# Tuning a nanobody against a phage connector protein

The target was a phage gp6-like head-tail connector protein from Thermoactinomycetaceae. Its binding site combined a helical surface, part hydrophobic and part charged, with neighbouring loops. The binder was a 124-residue nanobody, numbered sequentially here rather than by an antibody scheme. All structures and binding outcomes below were predicted, not measured.

Target sequence: MTVDEVKALLRISGTQHDSYLSVILPMAKEFVTTYCNREFKDDQGAESFPDGVKIAIAKICEFHMKQSGVQSETLARHSVTYSNEYPSEIKTILNNYRRPKFV

Starting nanobody: QVQLQESGGGLVQPGGSLRLSCAASGRTSDFAAMGWFRQAPGKGREFVASIFKAGLVTDYTDSVKGRFTISRDNAKNTMYLQMNNLKPEDTATYYCARQKKFTLSRSESVFDHWGQGTQVTVSS

A model of the two together, with the target as the first chain:
């Protein structure tokens, strides 16, 4: 899943958010992988997110973009925090993809 | 209660390689990330590298990019630092640390538990 794919899902044009998204997108992938307790990979080990998870990733990116009037790669590296306060819509989507944790 | 134990330090010639390990024991389910810091004699502790739990996010200080590789084995609760093409300026005590908060940061203040350190010496 790429920055361009996120921009397409969110209907964003232009490049003003690209540096910020380059930091947020990997963190969003990290969050959904940890939350769902599963790797999203195909049989060859390449990244393979289901469409529902891609929508959730895009919504996480949108959440972070809306929380700041100034977004840059530098600010993202100092201020990006995963949150249990993501909108419930995102967690509702992701709950369909969760696996049990083995302790 | 969490314990972090570093290993794999030693004396190596310039251009050589070492692999550091950090074994975590106790409650490890709440780790968001782990990282390596180093402290050279007479200097402050500096960030080297970090890796998040799923392994999808890594970070490196600029002076080690392309030479060092961080990895983790969650089944063994162990983090590794592969150090290649070692230089005298890499000489330091290397500390393993963990971070509970999901925050992308190089600051030692977000790392809330530390190992005892392992010495790496790069000398002709």
């Amino acid at each position: 899943m790429t920055v361009d794919e996120v921009k397409a899902l969110l209907r964003i044009s232009g490049t003003q958010h690209d540096s910020y998204l380059s930091v947020i997108l990997p963190m969003a992938k990290e969050f959904v992988t940890t939350y769902c307790n599963r790797e999203f990979k195909d049989d060859q080990g390449a990244e393979s997110f289901p469409d529902g998870v891609k929508i959730a990733i895009a919504k996480i990116c949108e959440f972070h973009m809306k929380q700041s009037g100034v977004q840059s790669e530098t600010l993202a590296r100092h201020s990006v925090t995963y949150s249990n306060e993501y909108p419930s819509e995102i967690k509702t989507i992701l709950n369909n993809y969760r696996r049990p944790k083995f302790v | 209660q969490v314990q972090l134990q570093e290993s794999g330090g030693g004396l190596v010639q310039p251009g050589g390689s070492l692999r550091l390990s950090c074994a975590a024991s106790g409650r490890t389910s709440d780790f968001a990330a782990m990282g390596w810091f180093r402290q050279a004699p007479g200097k402050g502790r500096e960030f080297v590298a970090s890796i998040f739990k799923a392994g999808l996010v890594t970070d490196y200080t600029d002076s080690v990019k392309g030479r060092f590789t961080i990895s983790r084995d969650n089944a063994k609760n162990t983090m590794y630092l592969q150090m290649n093409n070692l230089k005298p300026e890499d000489t330091a005590t290397y500390y393993c640390a963990r971070q509970k908060k999901f925050t992308l940061s190089r600051s030692e203040s977000v790392f809330d538990h530390w190992g005892q350190g392992t010495q790496v010496t790069v000398s002709s």

At the start, the nanobody's CDR2 loop lay against the target's Pro26, Met27, Lys29, Glu30 and Thr33, hydrogen-bonding to Glu30 through its backbone. CDR3 reached the target's Met27, Glu30, Arg77 and Tyr82. Each round was compared with the parent sequence, the best design up to that point.

## Round 1: F52N, L56N and V57L

With F52N, L56N and V57L, predicted binding was greatly diminished, and no reliable pose emerged. These CDR2 positions had covered the target's Pro26, Met27, Lys29 and Glu30. Two polar asparagines probably suited that packing poorly.

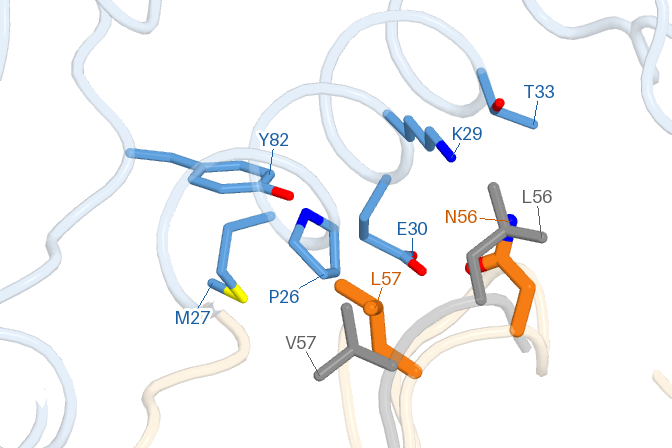
V57L and L56N overlaid on the parent pose near target Pro26 and Glu30, with old side chains gray, new ones orange and target residues blue. Throughout, dashed lines are the polar contacts of just the one model drawn; the text follows the consensus of the predictions, so the two can differ.

## Round 2: F102I and L104Y

The CDR3 pair F102I and L104Y was predicted to fall behind the parent sequence. In a shifted pose, Ile102 met the target's Phe31 and Thr34, giving up Phe102's contact with Glu30 and backbone hydrogen bond to Tyr82. Tyr104 kept the target's Met27 but lost Arg77.

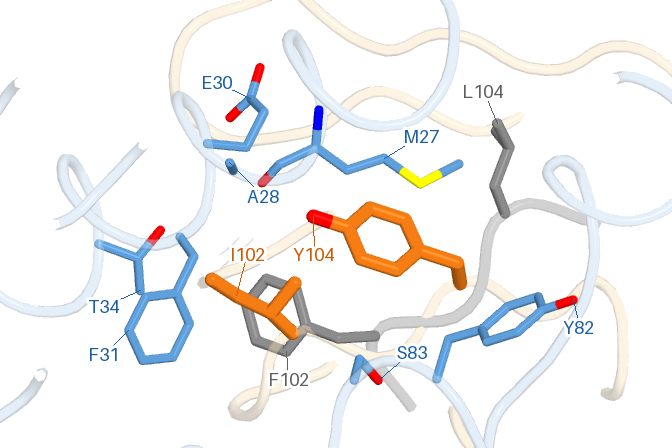
L104Y and F102I with target Met27, Phe31, Thr34 and Tyr82.

## Round 3: A54G and L104Y

Introduced together, A54G and L104Y compromised the modelled affinity. In CDR2, Gly54 kept its backbone bond to the target's Glu30 but lost alanine's packing against Thr33. Tyr104 hydrogen-bonded to the target's Arg77 and left Met27, so lost hydrophobic contact may have outweighed the new bond.

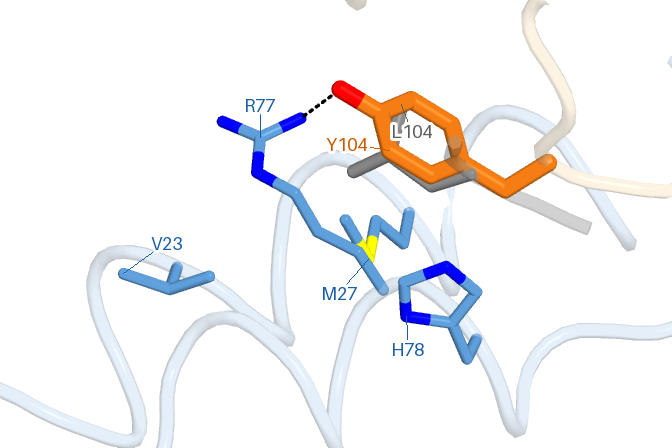
L104Y with target Val23, Met27, Arg77 and His78.

## Round 4: L56Y and F102I

In the presence of L56Y and F102I, predicted binding appeared about the same. Tyr56 kept leucine's contacts and also reached the target's Pro26. Ile102 still touched the target's Tyr82 but lost the backbone bond to it, so gain and loss may have cancelled. The parent sequence stayed.

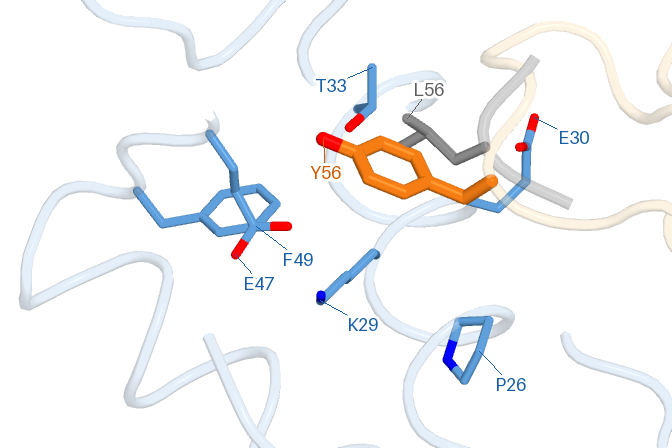
L56Y with target Pro26, Lys29, Glu30 and Phe49.

## Round 5: A54R and V57T

A54R with V57T was expected to trail far behind the parent sequence and gave no dependable pose. Arginine may have been too bulky where Ala54 had sat against the target's Glu30 and Thr33. Threonine resembles valine in shape, but adds a hydroxyl where the target offered nonpolar Pro26 and Met27.

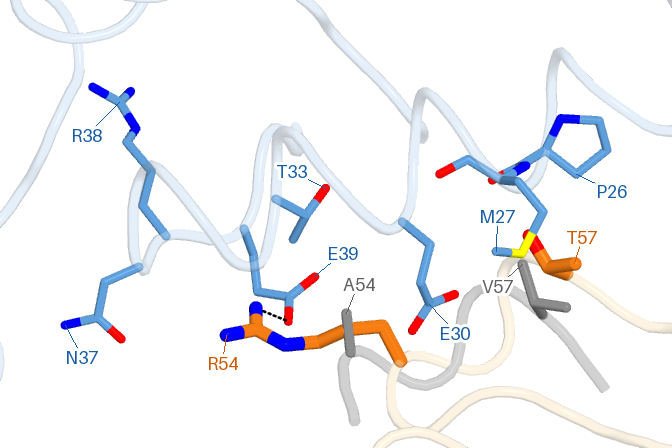
A54R and V57T with target Pro26, Met27, Glu30 and Thr33.

## Round 6: F52L and L104F

F52L and L104F sharply reduced the computed affinity, leaving the pose uncertain. Phe52 and Leu104 had both leaned on the target's Met27. The mutations kept both positions hydrophobic, which suggested that shape mattered too.

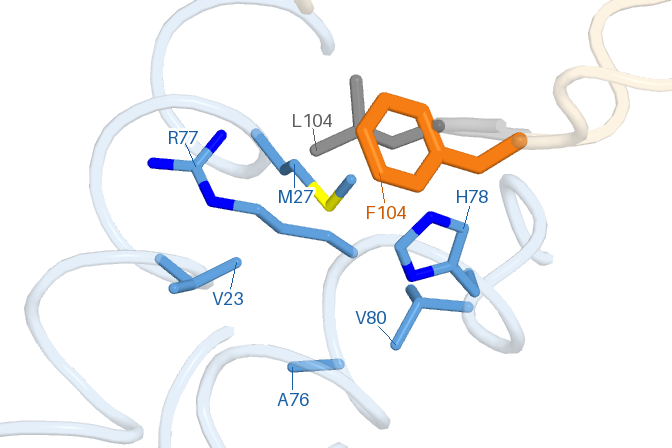
L104F with target Met27, Arg77 and Val80.

## Round 7: V57S, F102I and S105I

With V57S, F102I and S105I, predicted binding looked far weaker, and no convincing pose was found. Small, polar serine seemed a poor substitute for Val57 against the target's Pro26 and Met27. However, CDR3 also changed at Phe102 and at Ser105, which had only grazed the target's Arg77, so the cause remained open.

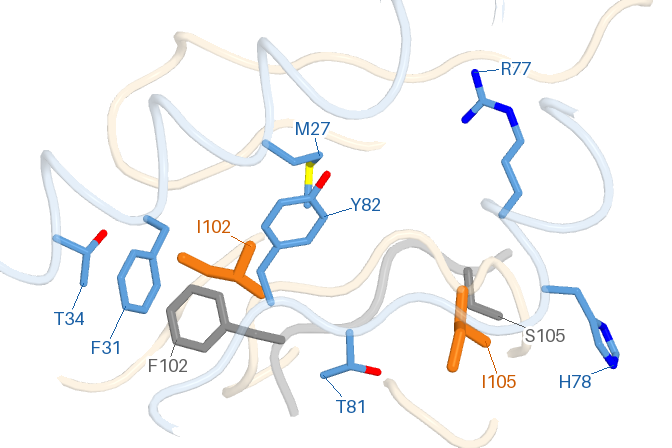
F102I and S105I with target Phe31, Arg77 and Tyr82.

## Round 8: F52Y, L56N and L104R

F52Y, L56N and L104R were predicted to land well below the parent sequence, with no trustworthy pose. All three added polarity at packing positions. Arg104 also put a positive charge where leucine had touched the target's Arg77, a plausible source of repulsion.

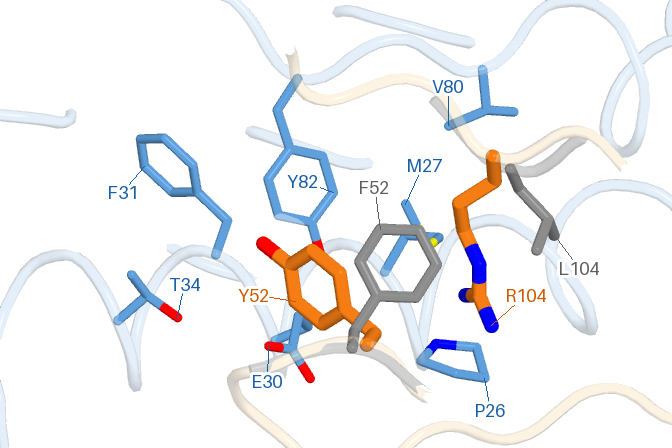
L104R and F52Y overlaid on the parent pose near target Met27, Glu30 and Tyr82.

## Round 9: L56Y and L104Y

Together, L56Y and L104Y improved the modelled affinity and became part of the parent sequence. Tyr56 again added the target's Pro26, and the binder's Gly55 gained a backbone bond to Glu30. Tyr104 left the target's Arg77, packed against Met27, Val80 and Tyr82, and hydrogen-bonded to the Met27 backbone, while the binder's Phe52 lost Met27.

Tyrosine offers both a broad ring and a hydrogen-bonding tip, which seemed to suit this spot. Still, L104Y had appeared in two weaker variants, so its value apparently depended on its partners.

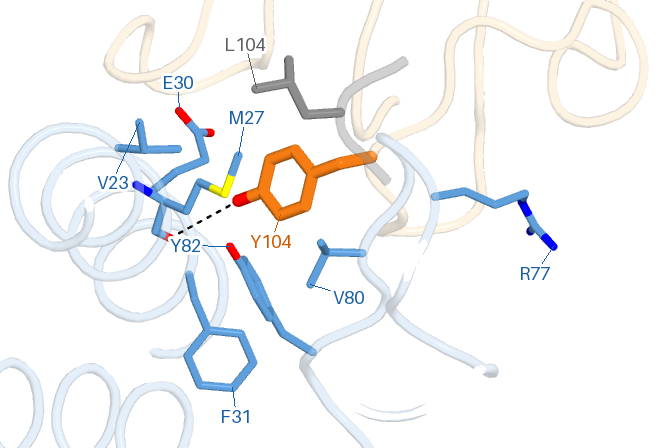
L104Y with target Met27, Val80 and Tyr82.

## Round 10: F52A and Y104F

In the presence of F52A and Y104F, predicted binding was diminished. The nanobody took a different pose, with Ala52 still touching the target's Glu30. Phe104 lost the target's Met27 and Val80, met Thr34 and Tyr82, and made a backbone bond to Lys101. Losing either the ring at 52 or the hydroxyl at 104 could have loosened the earlier arrangement.

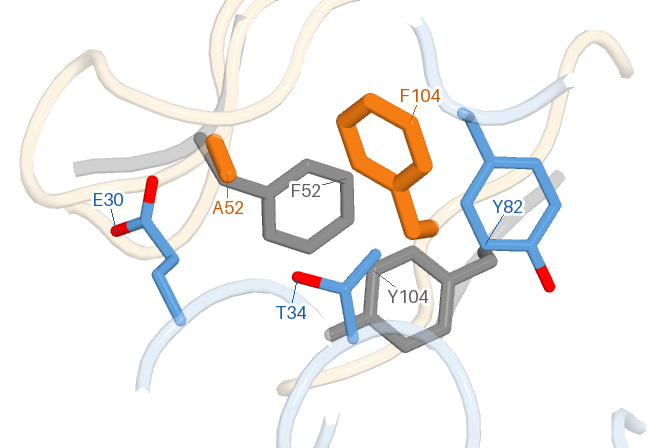
Y104F and F52A with target Glu30, Thr34 and Tyr82, the old binder overlaid on the new pose.

## Round 11: A54G and V110I

A54G with V110I was predicted to come out ahead of the parent sequence, and both were carried forward. Gly54 again kept the target's Glu30 and lost Thr33. The binder's Lys53 traded its Glu30 bond for one to the target's Asn37, Tyr56 reached Phe49, and Val57 gained a backbone bond to Glu30. Tyr104 lost its bond to the target's Met27.

Glycine's flexibility may have let CDR2 settle, although A54G had been part of a loss in round 3. CDR3 position 110 made no lasting target contact before or after, so the contacts did not explain its role.

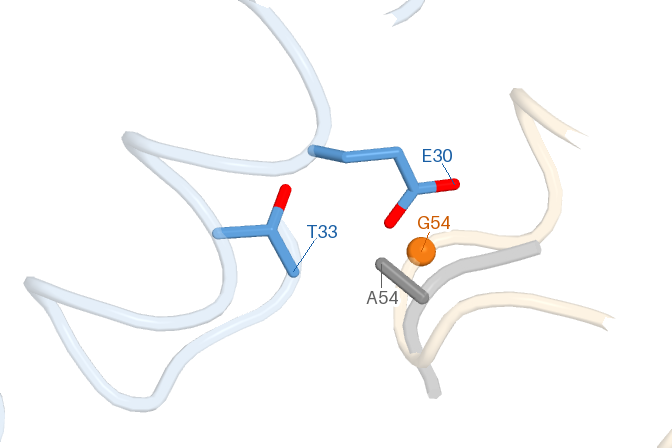
A54G with target Glu30 and Thr33.

## Round 12: F52L and Y56N

F52L and Y56N severely compromised the computed affinity, and no reliable pose remained. Phe52 had rested on the target's Glu30, while Tyr56 had spanned Pro26, Lys29, Glu30 and Phe49. Asparagine was probably too short and polar to cover that surface.

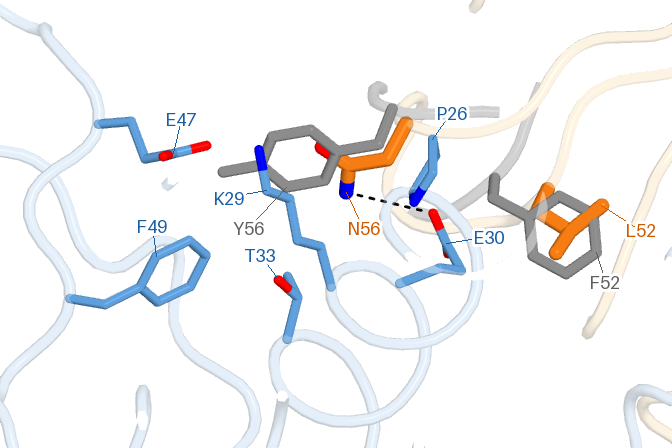
Y56N and F52L with target Pro26, Lys29, Glu30 and Phe49.

## Round 13: A32G and F102L

With A32G and F102L, predicted binding fell steeply. The pose shifted, and CDR1 position 32 lost its faint contact with the target's Thr34. Phe102 had been touching the target's Glu30, Phe31, Thr34 and Val80, but Leu102 kept only Thr34. The binder's Val57 also slipped off the target's Pro26, suggesting that the disturbance spread to CDR2.

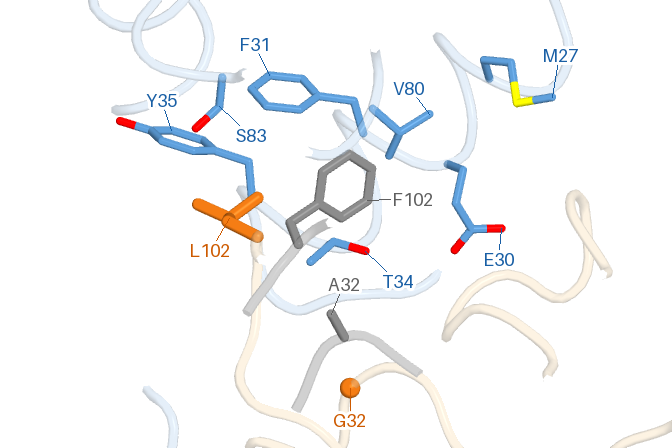
F102L and A32G with target Glu30, Phe31, Thr34 and Val80.

## Round 14: A32S, K100N and F102I

A32S, K100N and F102I were expected to rank far below the parent sequence and yielded no clear pose. Ile102 replaced a well-packed ring, but the binder's Ala32 had only brushed the target and its Lys100, in CDR3, had no persistent contact. Those two may have supported the loop shapes, which the contacts could not confirm.

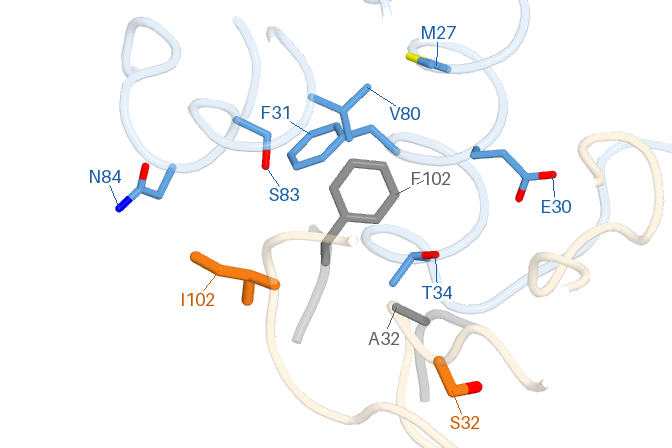
F102I and A32S overlaid on the parent pose near target Glu30, Phe31 and Thr34.

## Round 15: A32P and Y56A

Introduced into the binder, A32P and Y56A greatly lowered the modelled affinity, with no credible pose. Alanine removed the ring that had stretched from the target's Pro26 to Phe49. Proline, which restricts the backbone, may also have distorted CDR1.

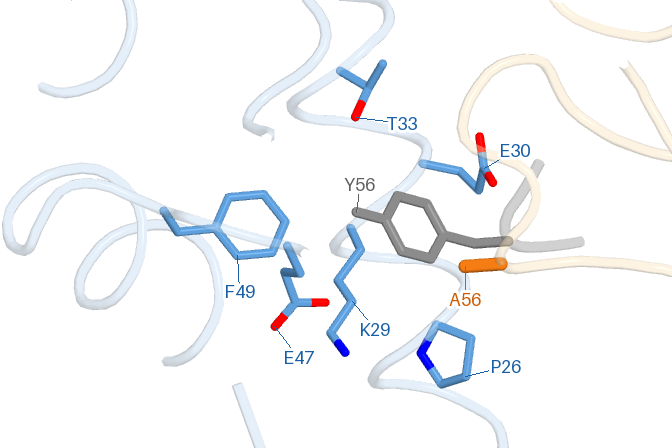
Y56A with target Pro26, Lys29, Glu30 and Phe49.

## Round 16: A33R, Q99S and F102I

In the presence of A33R, Q99S and F102I, predicted binding was enhanced, and all three were kept. Ile102 gave up the target's Thr34 and Val80, retained Glu30 and Phe31, and gained Met27 and Tyr82, including a backbone-to-backbone bond with Tyr82. The binder's Phe52 regained the target's Met27, Tyr104 bonded to the backbone of Val23, and the binder's Ser29 touched the target's Lys101.

Binder positions 33 (CDR1) and 99 (CDR3) had no stable target contact before or after. Since F102I had featured in level and weaker variants, they may have helped indirectly by positioning the loops.

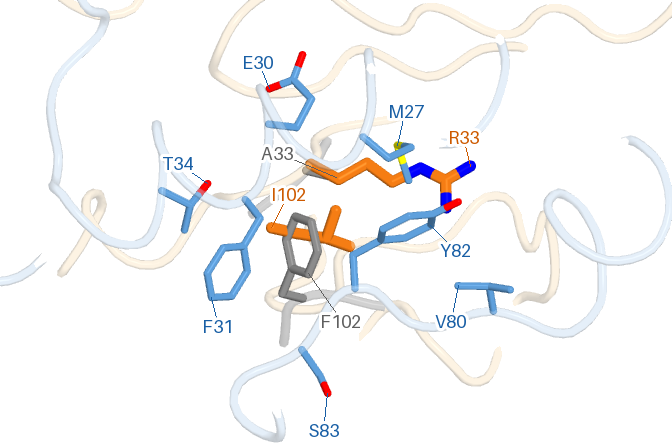
F102I and A33R with target Met27, Glu30, Phe31 and Tyr82.

## The final design

The round 16 design was the best overall, with a confidently modelled interface and far better predicted binding than the start. It carried A33R, A54G, L56Y, Q99S, F102I, L104Y and V110I.

Final nanobody: QVQLQESGGGLVQPGGSLRLSCAASGRTSDFARMGWFRQAPGKGREFVASIFKGGYVTDYTDSVKGRFTISRDNAKNTMYLQMNNLKPEDTATYYCARSKKITYSRSESIFDHWGQGTQVTVSS

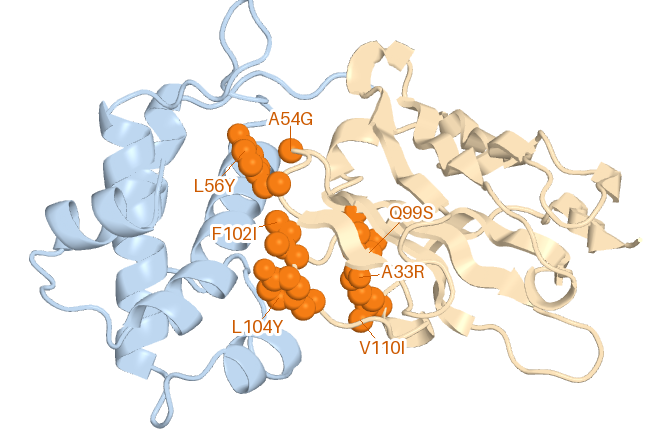
The final complex, with the target pale blue, the binder pale orange and the mutated side chains as orange spheres.

## What this target wants from a binder

The predictions favored a CDR2 wrapped around the target's Glu30, with backbone hydrogen bonds from binder residues 54 to 57. That meant a small residue at 54, a broad tyrosine at 56 reaching from the target's Pro26 to Phe49, and nonpolar Phe52 and Val57 against its Met27.

In CDR3, they favored a hydrophobic residue at 102, isoleucine in the final context, with its backbone paired to the target's Tyr82. Tyrosine at 104 supplied both packing around the target's Met27 and a hydrogen bond to the backbone of Val23. At the rim, the binder's Asp30 formed a salt bridge with the target's Lys101, while its Lys53 and Asn74 bonded to the target's Asn37 and Glu39, respectively.

The predictions disfavored every variant that replaced the binder's Phe52, Val57 or Ala32, put asparagine or alanine at 56, or put arginine at 54 or 104. Because mutations always came in groups, these preferences describe combinations more securely than single residues.